Q: The target is a DivIVA domain-containing protein from a Candidatus Moranbacteria bacterium, and the binder is a nanobody.

Target sequence: MMTYDIDPNRSFEQNIFFEVKRRAHEQGVTDLNEYLDLVTEVIAEKLDDGVLTKHDDLTQLRSDLEHRFSELGDVTDEY

Starting nanobody: EVQLVESGGGVVQPGGSLRLSCVASRIISGMVLVAWYRQTPGNQRDWLATITRRGRRDYADSVKGRFTVSRDNAKNTVYLQMNSLRPEDTALYYCRDELYGYWGQGTLVTVSS

Predicted complex (target, then binder):
Amino acid sequence: MMTYDIDPNRSFEQNIFFEVKRRAHEQGVTDLNEYLDLVTEVIAEKLDDGVLTKHDDLTQLRSDLEHRFSELGDVTDEY
Amino acid sequence: EVQLVESGGGVVQPGGSLRLSCVASRIISGMVLVAWYRQTPGNQRDWLATITRRGRRDYADSVKGRFTVSRDNAKNTVYLQMNSLRPEDTALYYCRDELYGYWGQGTLVTVSS
């Protein structure tokens, strides 16, 4: 039996995007500015909790999440 | 567009105190992690302190116990209280929004006898 090598420390980006996507769905977020505010709110919560720190590449993280806005609309249309 | 503006720099004697301010030019949702840095001529900017939106703070060892970072979210302002100043604290001081990478223009602090 082949087992996949799953990284238990999956990137904070993936975890944050999943959380943002679920909140966006629940709130009916459809426009970019609303999405960016939601991304910022989730990042702020992780910084306040100490899950993210200044040692993480925060500028890159924000940029990567910003580029994923289009994935929000594409995925939600089938549900 | 967004600018960060530092203020409060000046000339002070050794042992003295100053409070710096960092104000965003408009309210932005990105003031979630703000840091203070300083720079002397010919050197890279050195990180000093960081504060999150809810006030979790961290400091470089070189200033721990002498500098305190704080914020007033109603005023969209972050402060750096500098006590027991030494001549080696003479530098150009910057604030930075760590999420967006915005820098202020800097405010000059001179500690001289």
């Amino acid at each position: 039996m082949m087992t996949y090598d799953i990284d238990p420390n999956r990137s904070f980006e993936q975890n944050i995007f999943f959380e943002v996507k679920r909140r966006a769905h629940e709130q009916g977020v459809t426009d970019l500015n609303e999405y960016l505010d939601l991304v910022t709110e989730v990042i702020a919560e992780k910084l306040d909790d100490g899950v993210l720190t200044k040692h993480d590449d925060l500028t890159q993280l924000r940029s990567d999440l910003e580029h994923r806005f289009s994935e929000l609309g594409d995925v939600t249309d089938e549900y | 567009e967004v600018q960060l503006v530092e203020s409060g720099g000046g000339v002070v004697q050794p042992g003295g105190s100053l409070r710096l301010s960092c104000v965003a030019s408009r309210i932005i949702s990105g003031m979630v992690l703000v840091a203070w840095y300083r720079q002397t001529p010919g050197n890279q900017r050195d990180w000093l302190a960081t504060i999150t939106r809810r006030g979790r703070r961290d400091y470089a060892d070189s200033v721990k116990g002498r500098f305190t970072v704080s914020r007033d979210n109603a005023k969209n302002t972050v402060y750096l209280q500098m006590n027991s100043l030494r001549p080696e604290d003479t530098a150009l001081y910057y604030c930075r929004d760590e999420l967006y990478g915005y820098w202020g223009q800097g405010t000059l602090v001179t500690v001289s006898s």

How does this design sit?

A: All structures and outcomes here are computed, not measured. Numbering is sequential along each chain, not by an antibody scheme. In CDR1, V32 rests on target A44, and L33 on target L47 and K54, which framework W47 also meets. In CDR2, T52, R53 and R54 gather around target D48, with R53 also reaching target E41. In CDR3, L99 lies against target I43 and R62, and Y100 against R62.

Q: The first step makes the binder replacements R96Y and E98Q. What happens?

A: R96 has no lasting target contact, and E98 only grazes target L58 and T59. The pair is predicted to be harmless, with no real gain. Q98 hydrogen-bonds to target K54 and T59, and binder D58 gains a salt bridge to K54, but Y96 stays uninvolved. Extra contacts need not mean a better design, and the start remains the current lead.

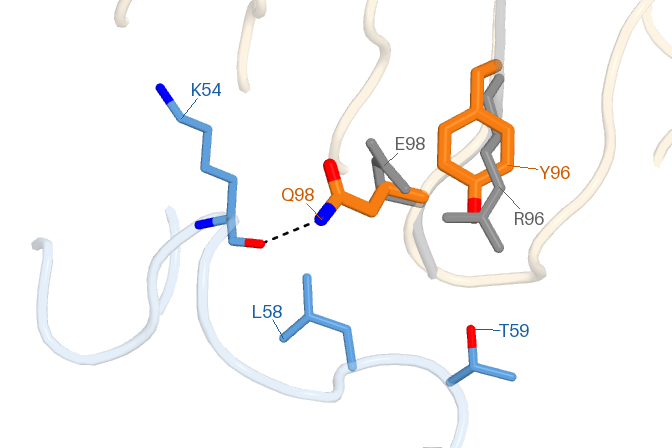
E98Q and R96Y with target K54, L58 and T59; in close-ups, old side chains are gray, new ones orange and target residues blue. Here and below, any dashes link polar atoms that lie close in one sampled model; a bond that most other predictions lack is treated as absent in the text.

Q: What about R53Y with E98V?

A: R53 forms salt bridges with target E41 and D48, while E98 is peripheral. This step is predicted to be very harmful, leaving no reliable binding arrangement. Losing a positive charge beside acidic residues may be responsible, though E98V could contribute.

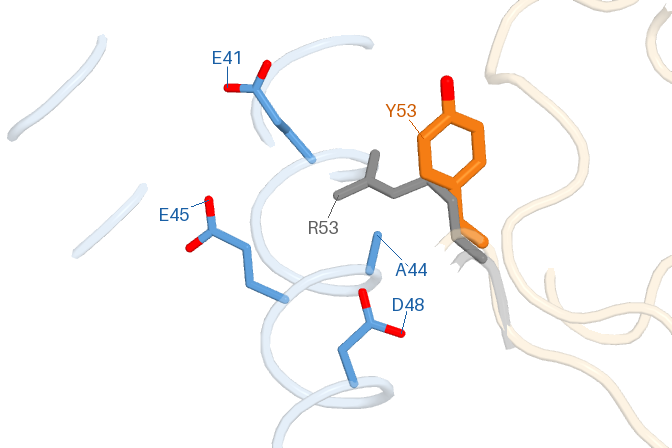
R53Y with target E41, A44, E45 and D48.

Q: And S29N with L33F?

A: S29 brushes target D37 and T40, and L33 contacts target L47 and K54. The combination is predicted to be helpful and becomes the current lead. N29 settles against target T40, F33 extends its reach to target T53 and L58, and binder T52 fits more snugly against target D48. The ring plausibly covers this largely nonpolar patch better than leucine, although the credit belongs to the pair.

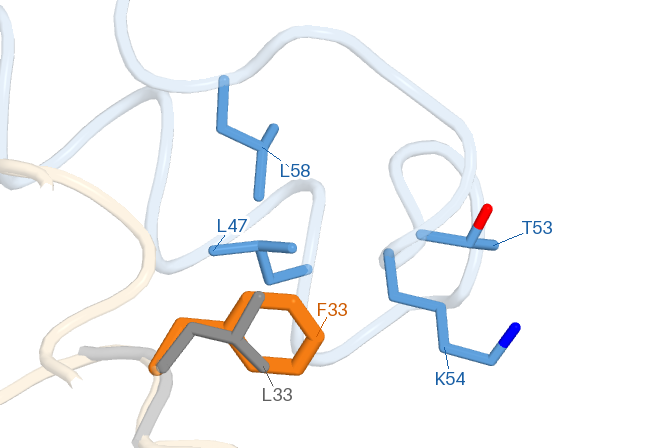
L33F with target L47, T53, K54 and L58.

Q: How do D58N and L99S fare?

A: Binder D58 skims target K54. L99 lies against target I43 and R62, with a backbone hydrogen bond to R62. The step is predicted to be severely harmful, and the complex cannot be placed with confidence. Serine probably leaves the nonpolar surface of I43 uncovered, while D58N removes a negative charge near the lysine.

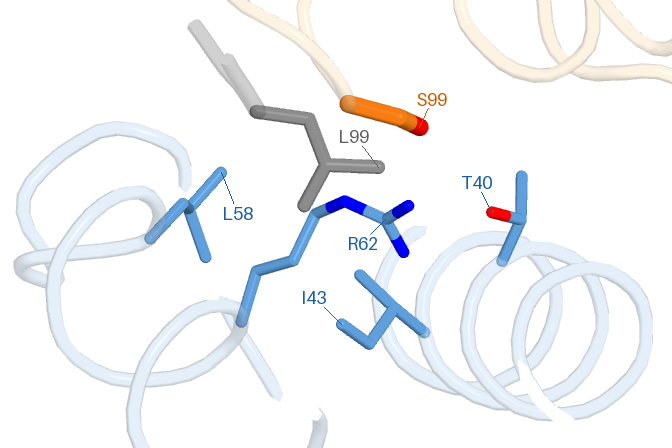
L99S with target T40, I43, L58 and R62.

Q: Suppose F33Y is paired with T52L?

A: F33 covers target L47, T53, K54 and L58, while T52 touches target L47 and hydrogen-bonds to D48. Together they are predicted to be very harmful, with no trustworthy docking. Leucine cannot supply threonine's hydrogen bond, and tyrosine may push a hydroxyl into a greasy spot. Either could explain it.

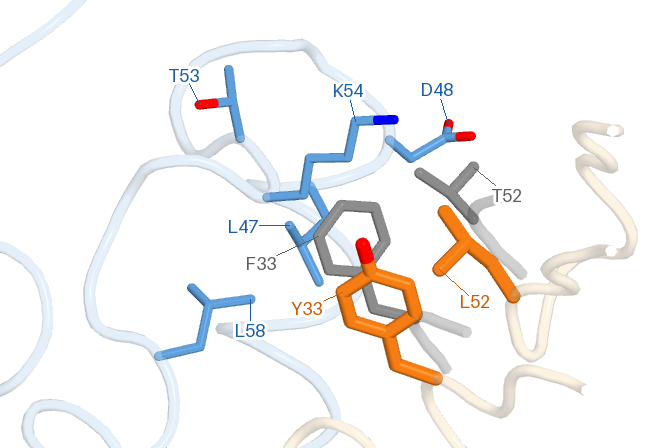
F33Y and T52L with target L47, D48, T53, K54 and L58.

Q: What do N29R and F33L do?

A: N29 rests on target T40, and F33 on the patch around target L47. The predicted effect is neutral, so the current lead stays. R29 forms a salt bridge with target D37 and hydrogen-bonds to target N33. L33 loses target T53 and L58, while binder T50 and R56 lose their contacts with target K54 and G50, respectively. The arginine's gains may offset the smaller side chain.

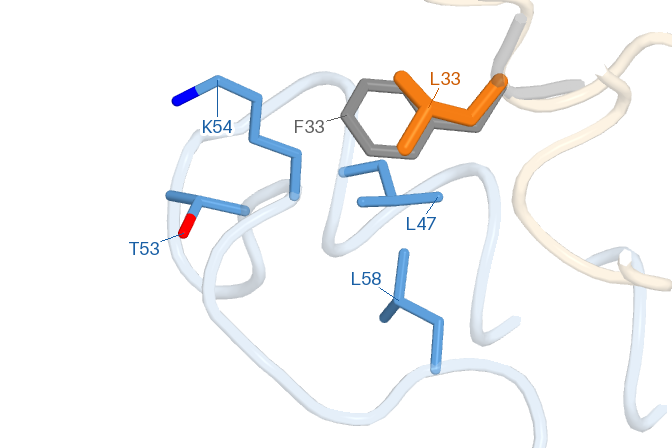
F33L with target L47, T53, K54 and L58.

Q: And F33W with R56L?

A: F33 occupies that same patch, and R56 touches target G50 and hydrogen-bonds to the backbone of target D48. Predictions make this step strongly harmful, with no dependable placement. Tryptophan may be too bulky, and leucine's side chain cannot donate the hydrogen bond.

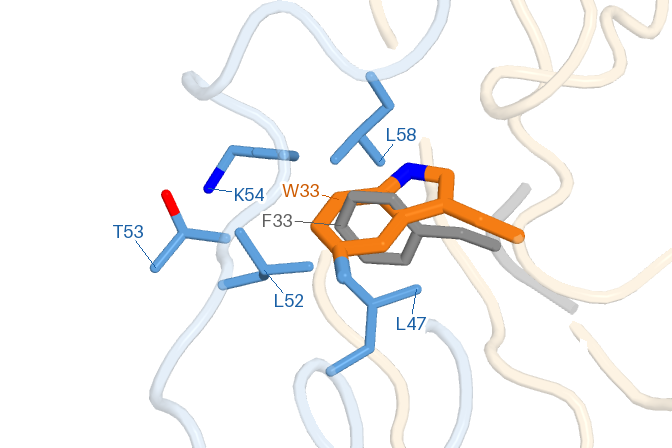
F33W with target L47, L52, T53, K54 and L58.

Q: What comes of R53Y with Y100V?

A: In the current lead, R53 pairs with target E41, while Y100 hydrogen-bonds to target T40 and leans on R62. The step is predicted to be very harmful. Y53 only grazes target A44 and D48. V100 keeps R62 but loses T40, and binder L99 loses its backbone bond to R62. Loosening both loops at once is a likely cause.

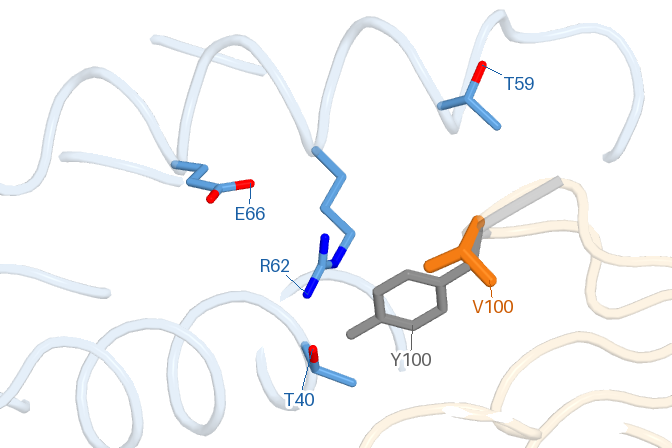
Y100V with target T40, T59, R62 and E66.

Q: What if R53Y comes with L99P?

A: R53 has its bridge to target E41, and L99 holds target I43 and R62. This too is predicted to be severely harmful, and no credible arrangement emerges. Proline lacks a backbone NH and restricts the loop, which could disturb the bond to R62, but R53Y is already a suspect.

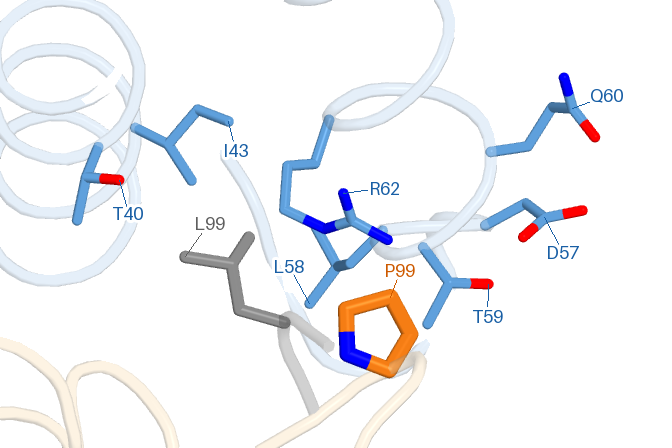
L99P laid onto the earlier design's pose, with target T40, I43, L58 and R62.

Q: How about N29Y and T52R?

A: N29 contacts target T40, and T52 sits against target L47 and D48, hydrogen-bonding to the latter. The pair is predicted to be very harmful, leaving the docking uncertain. Arginine might seem suited to an aspartate, but this spot may only have room for something short. The tyrosine's share is unknown.

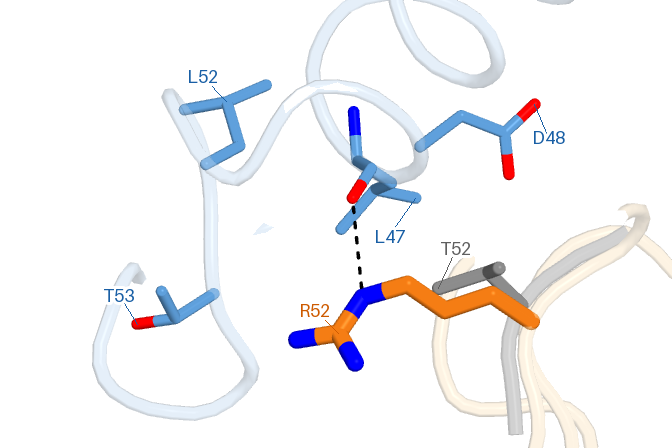
T52R with target L47, D48, L52 and T53.

Q: And R53L with Y100S?

A: R53 bridges to target E41, and Y100 meets target T40 and R62. The step is predicted to be harmful. L53 merely brushes target A44 and D48, S100 just reaches target T59, and binder L99's backbone bond to R62 disappears. Lost charge pairing and lost bulk beside R62 probably both matter.

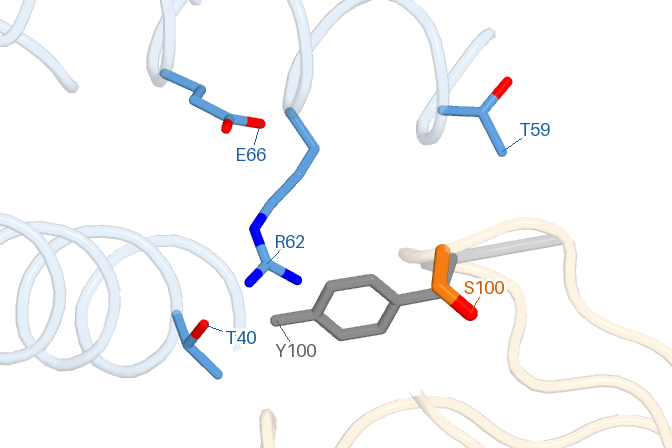
Y100S with target T40, T59, R62 and E66.

Q: What happens with M31L and F33L?

A: M31 has no persistent target contact, whereas F33 spans the patch from target L47 to L58. A harmful effect is predicted. L31 remains uninvolved, L33 again gives up target T53 and L58, and binder T50 and R56 again lose contacts. With no R29 to compensate, this supports phenylalanine at 33, though M31L could affect the loop's shape.

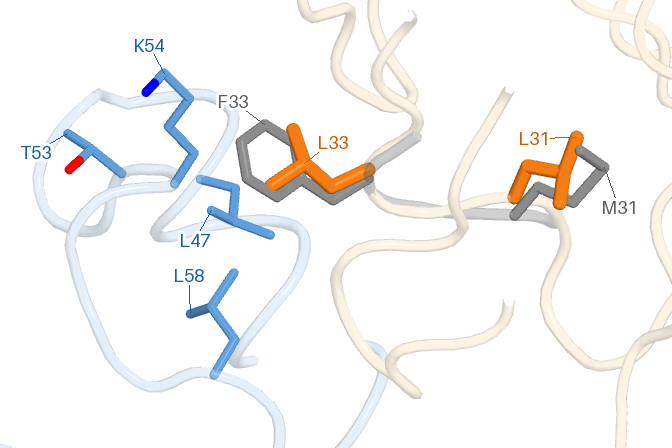
F33L and M31L with target L47, T53, K54 and L58.

Q: What about N29Y with V32P?

A: N29 touches target T40, and V32 touches target T40 and A44. These replacements are predicted to be harmful. P32 keeps valine's partners, but Y29 finds no stable contact, and binder T50 and R56 lose their holds on target K54 and G50. CDR3 picks up target L58 and E66, apparently too little to compensate.

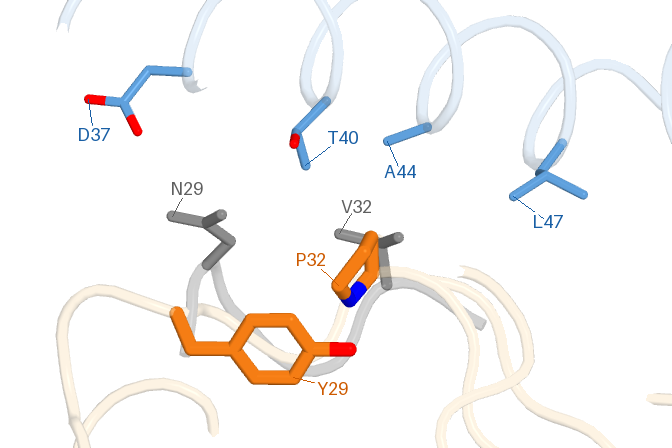
V32P and N29Y with target D37, T40, A44 and L47.

Q: And N29A with R56H?

A: N29 lies against target T40, and R56 reaches target G50 and the D48 backbone. The step is predicted to be harmful. A29 only skims target D37 and T40, H56 falls out of contact, and binder T52 sits less closely against D48. Both new side chains may simply be too short.

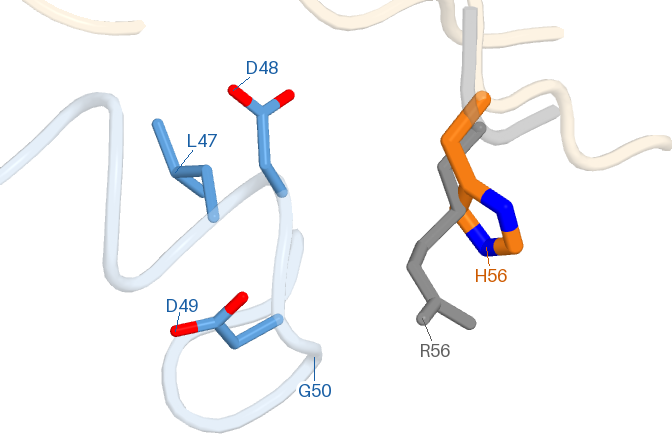
R56H with target L47, D48, D49 and G50.

Q: How do I28R and L99Y fare?

A: I28 makes no lasting target contact, and L99 engages target I43 and R62. The pair is predicted to be helpful and becomes the current lead. R28 forms a salt bridge with target D37. Y99 keeps leucine's contacts and adds a hydrogen bond to target T40, while binder Y100 gains a backbone bond to R62. Charge pairing and a hydroxyl-tipped ring seem to outweigh losing R53's bridge to target E41 and R56's contact with target G50.

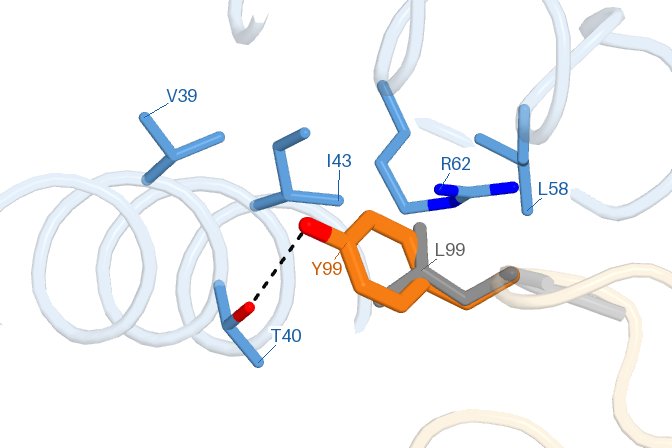
L99Y with target V39, T40, I43, L58 and R62.

Q: What do R54G and Y100M do?

A: R54 binds target D48 through both a salt bridge and a backbone hydrogen bond. Y100 lies on target R62 and shares a backbone bond with it. This step is predicted to be harmless, and the current lead stays. G54 keeps the backbone bond to D48, M100 still rests on R62 without its bond, and binder N29 gains a hydrogen bond to target T40. The side chain at 54 therefore looks dispensable here.

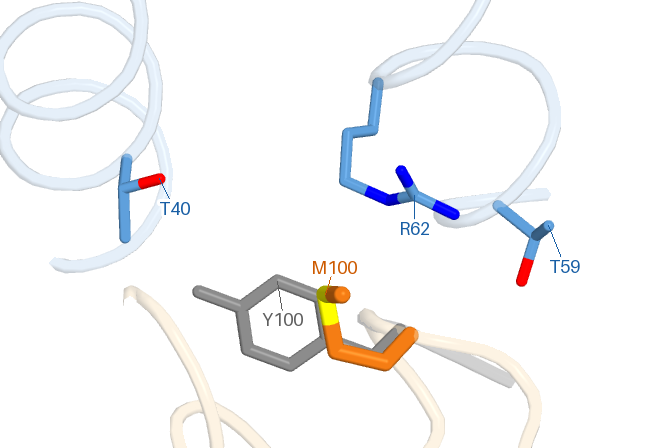
Y100M with target T40, T59 and R62.

Q: And T50I with E98D?

A: Binder T50 contacts target K54, while E98 grazes target L58 and T59. The predicted result is harmful. I50 loses the lysine, and D98 remains as marginal as glutamate. That points tentatively to position 50, where a larger, nonpolar side chain may fit poorly.

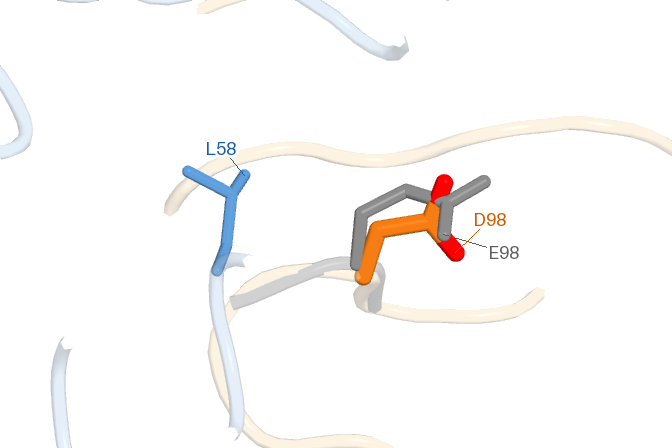
E98D with target L58.

Q: What about R28V with R53I?

A: R28 pairs with target D37, and R53 now only brushes target T40, A44 and D48. The step is predicted to be very harmful. Neither new residue holds the target, and the hydrogen bonds from binder N29 to D37 and binder T52 to D48 vanish. Removing two positive charges from beside an acidic helix probably loosens both loops.

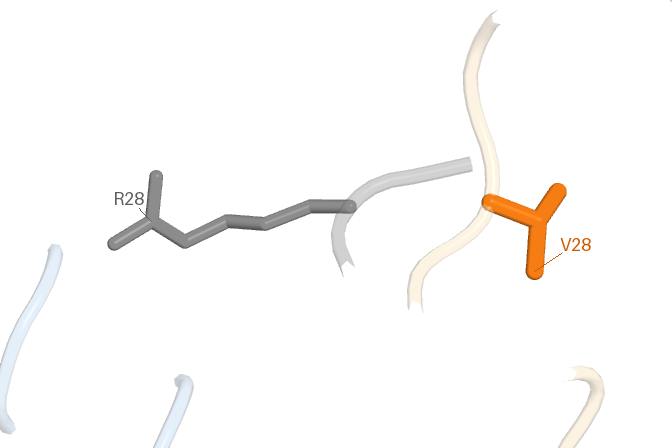
R28V, with the old binder laid onto the new pose and no target residue close enough to be drawn.

Q: And R28D with Y99Q?

A: R28 has its salt bridge to target D37, and Y99 spans target T40, I43 and R62. The combination is predicted to be severely harmful, with no reliable complex. Aspartate would be expected to repel D37, and glutamine lacks the ring's broad surface, though their effects cannot be separated.

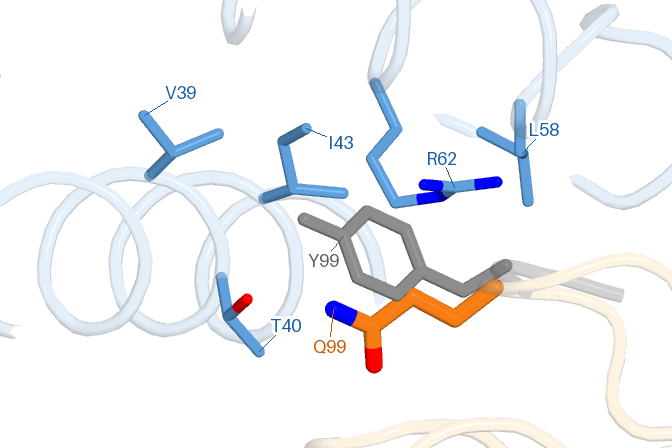
Y99Q laid onto the earlier design's pose, with target V39, T40, I43, L58 and R62.

Q: Which design is best overall?

A: The one carrying I28R, S29N, L33F and L99Y. It is predicted to be far better than the start, and its interface is modelled with confidence.

Final nanobody: EVQLVESGGGVVQPGGSLRLSCVASRIRNGMVFVAWYRQTPGNQRDWLATITRRGRRDYADSVKGRFTVSRDNAKNTVYLQMNSLRPEDTALYYCRDEYYGYWGQGTLVTVSS

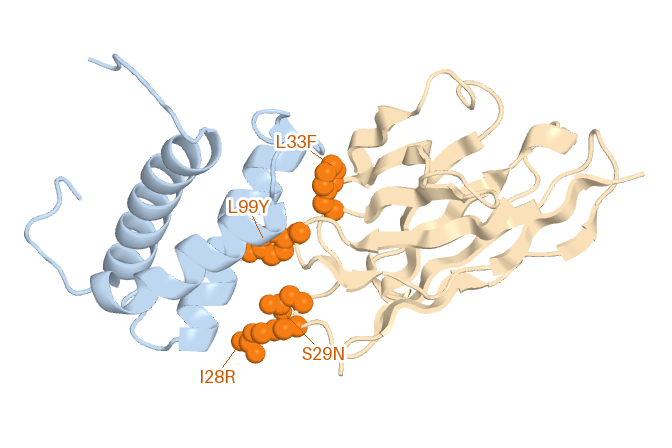
The whole final complex, with the target pale blue, the binder pale orange and side chains that differ from the start as orange spheres.

Q: What does this target want from a binder?

A: Replacements came in pairs, so individual preferences are inferences. The predictions favor a positive charge and a polar neighbor facing target D37, as binder R28 and N29 provide. They favor phenylalanine at 33 over target L47, T53, K54 and L58, with binder V32 on target A44 and binder W47 and T50 beside target K54. Target D48 suits a short hydrogen-bonding side chain at 52 and a backbone bond from 54. In CDR3, tyrosine at 99 serves target T40, I43 and R62, while 100 seems to need a sizeable side chain against R62.

The predictions argue against an acid at 28, rings larger than phenylalanine at 33, bulk at 50 or 52, and serine, proline or glutamine at 99. Arginines 53 and 56 are also best kept: despite their modest final contacts, every step replacing either is predicted to be harmful.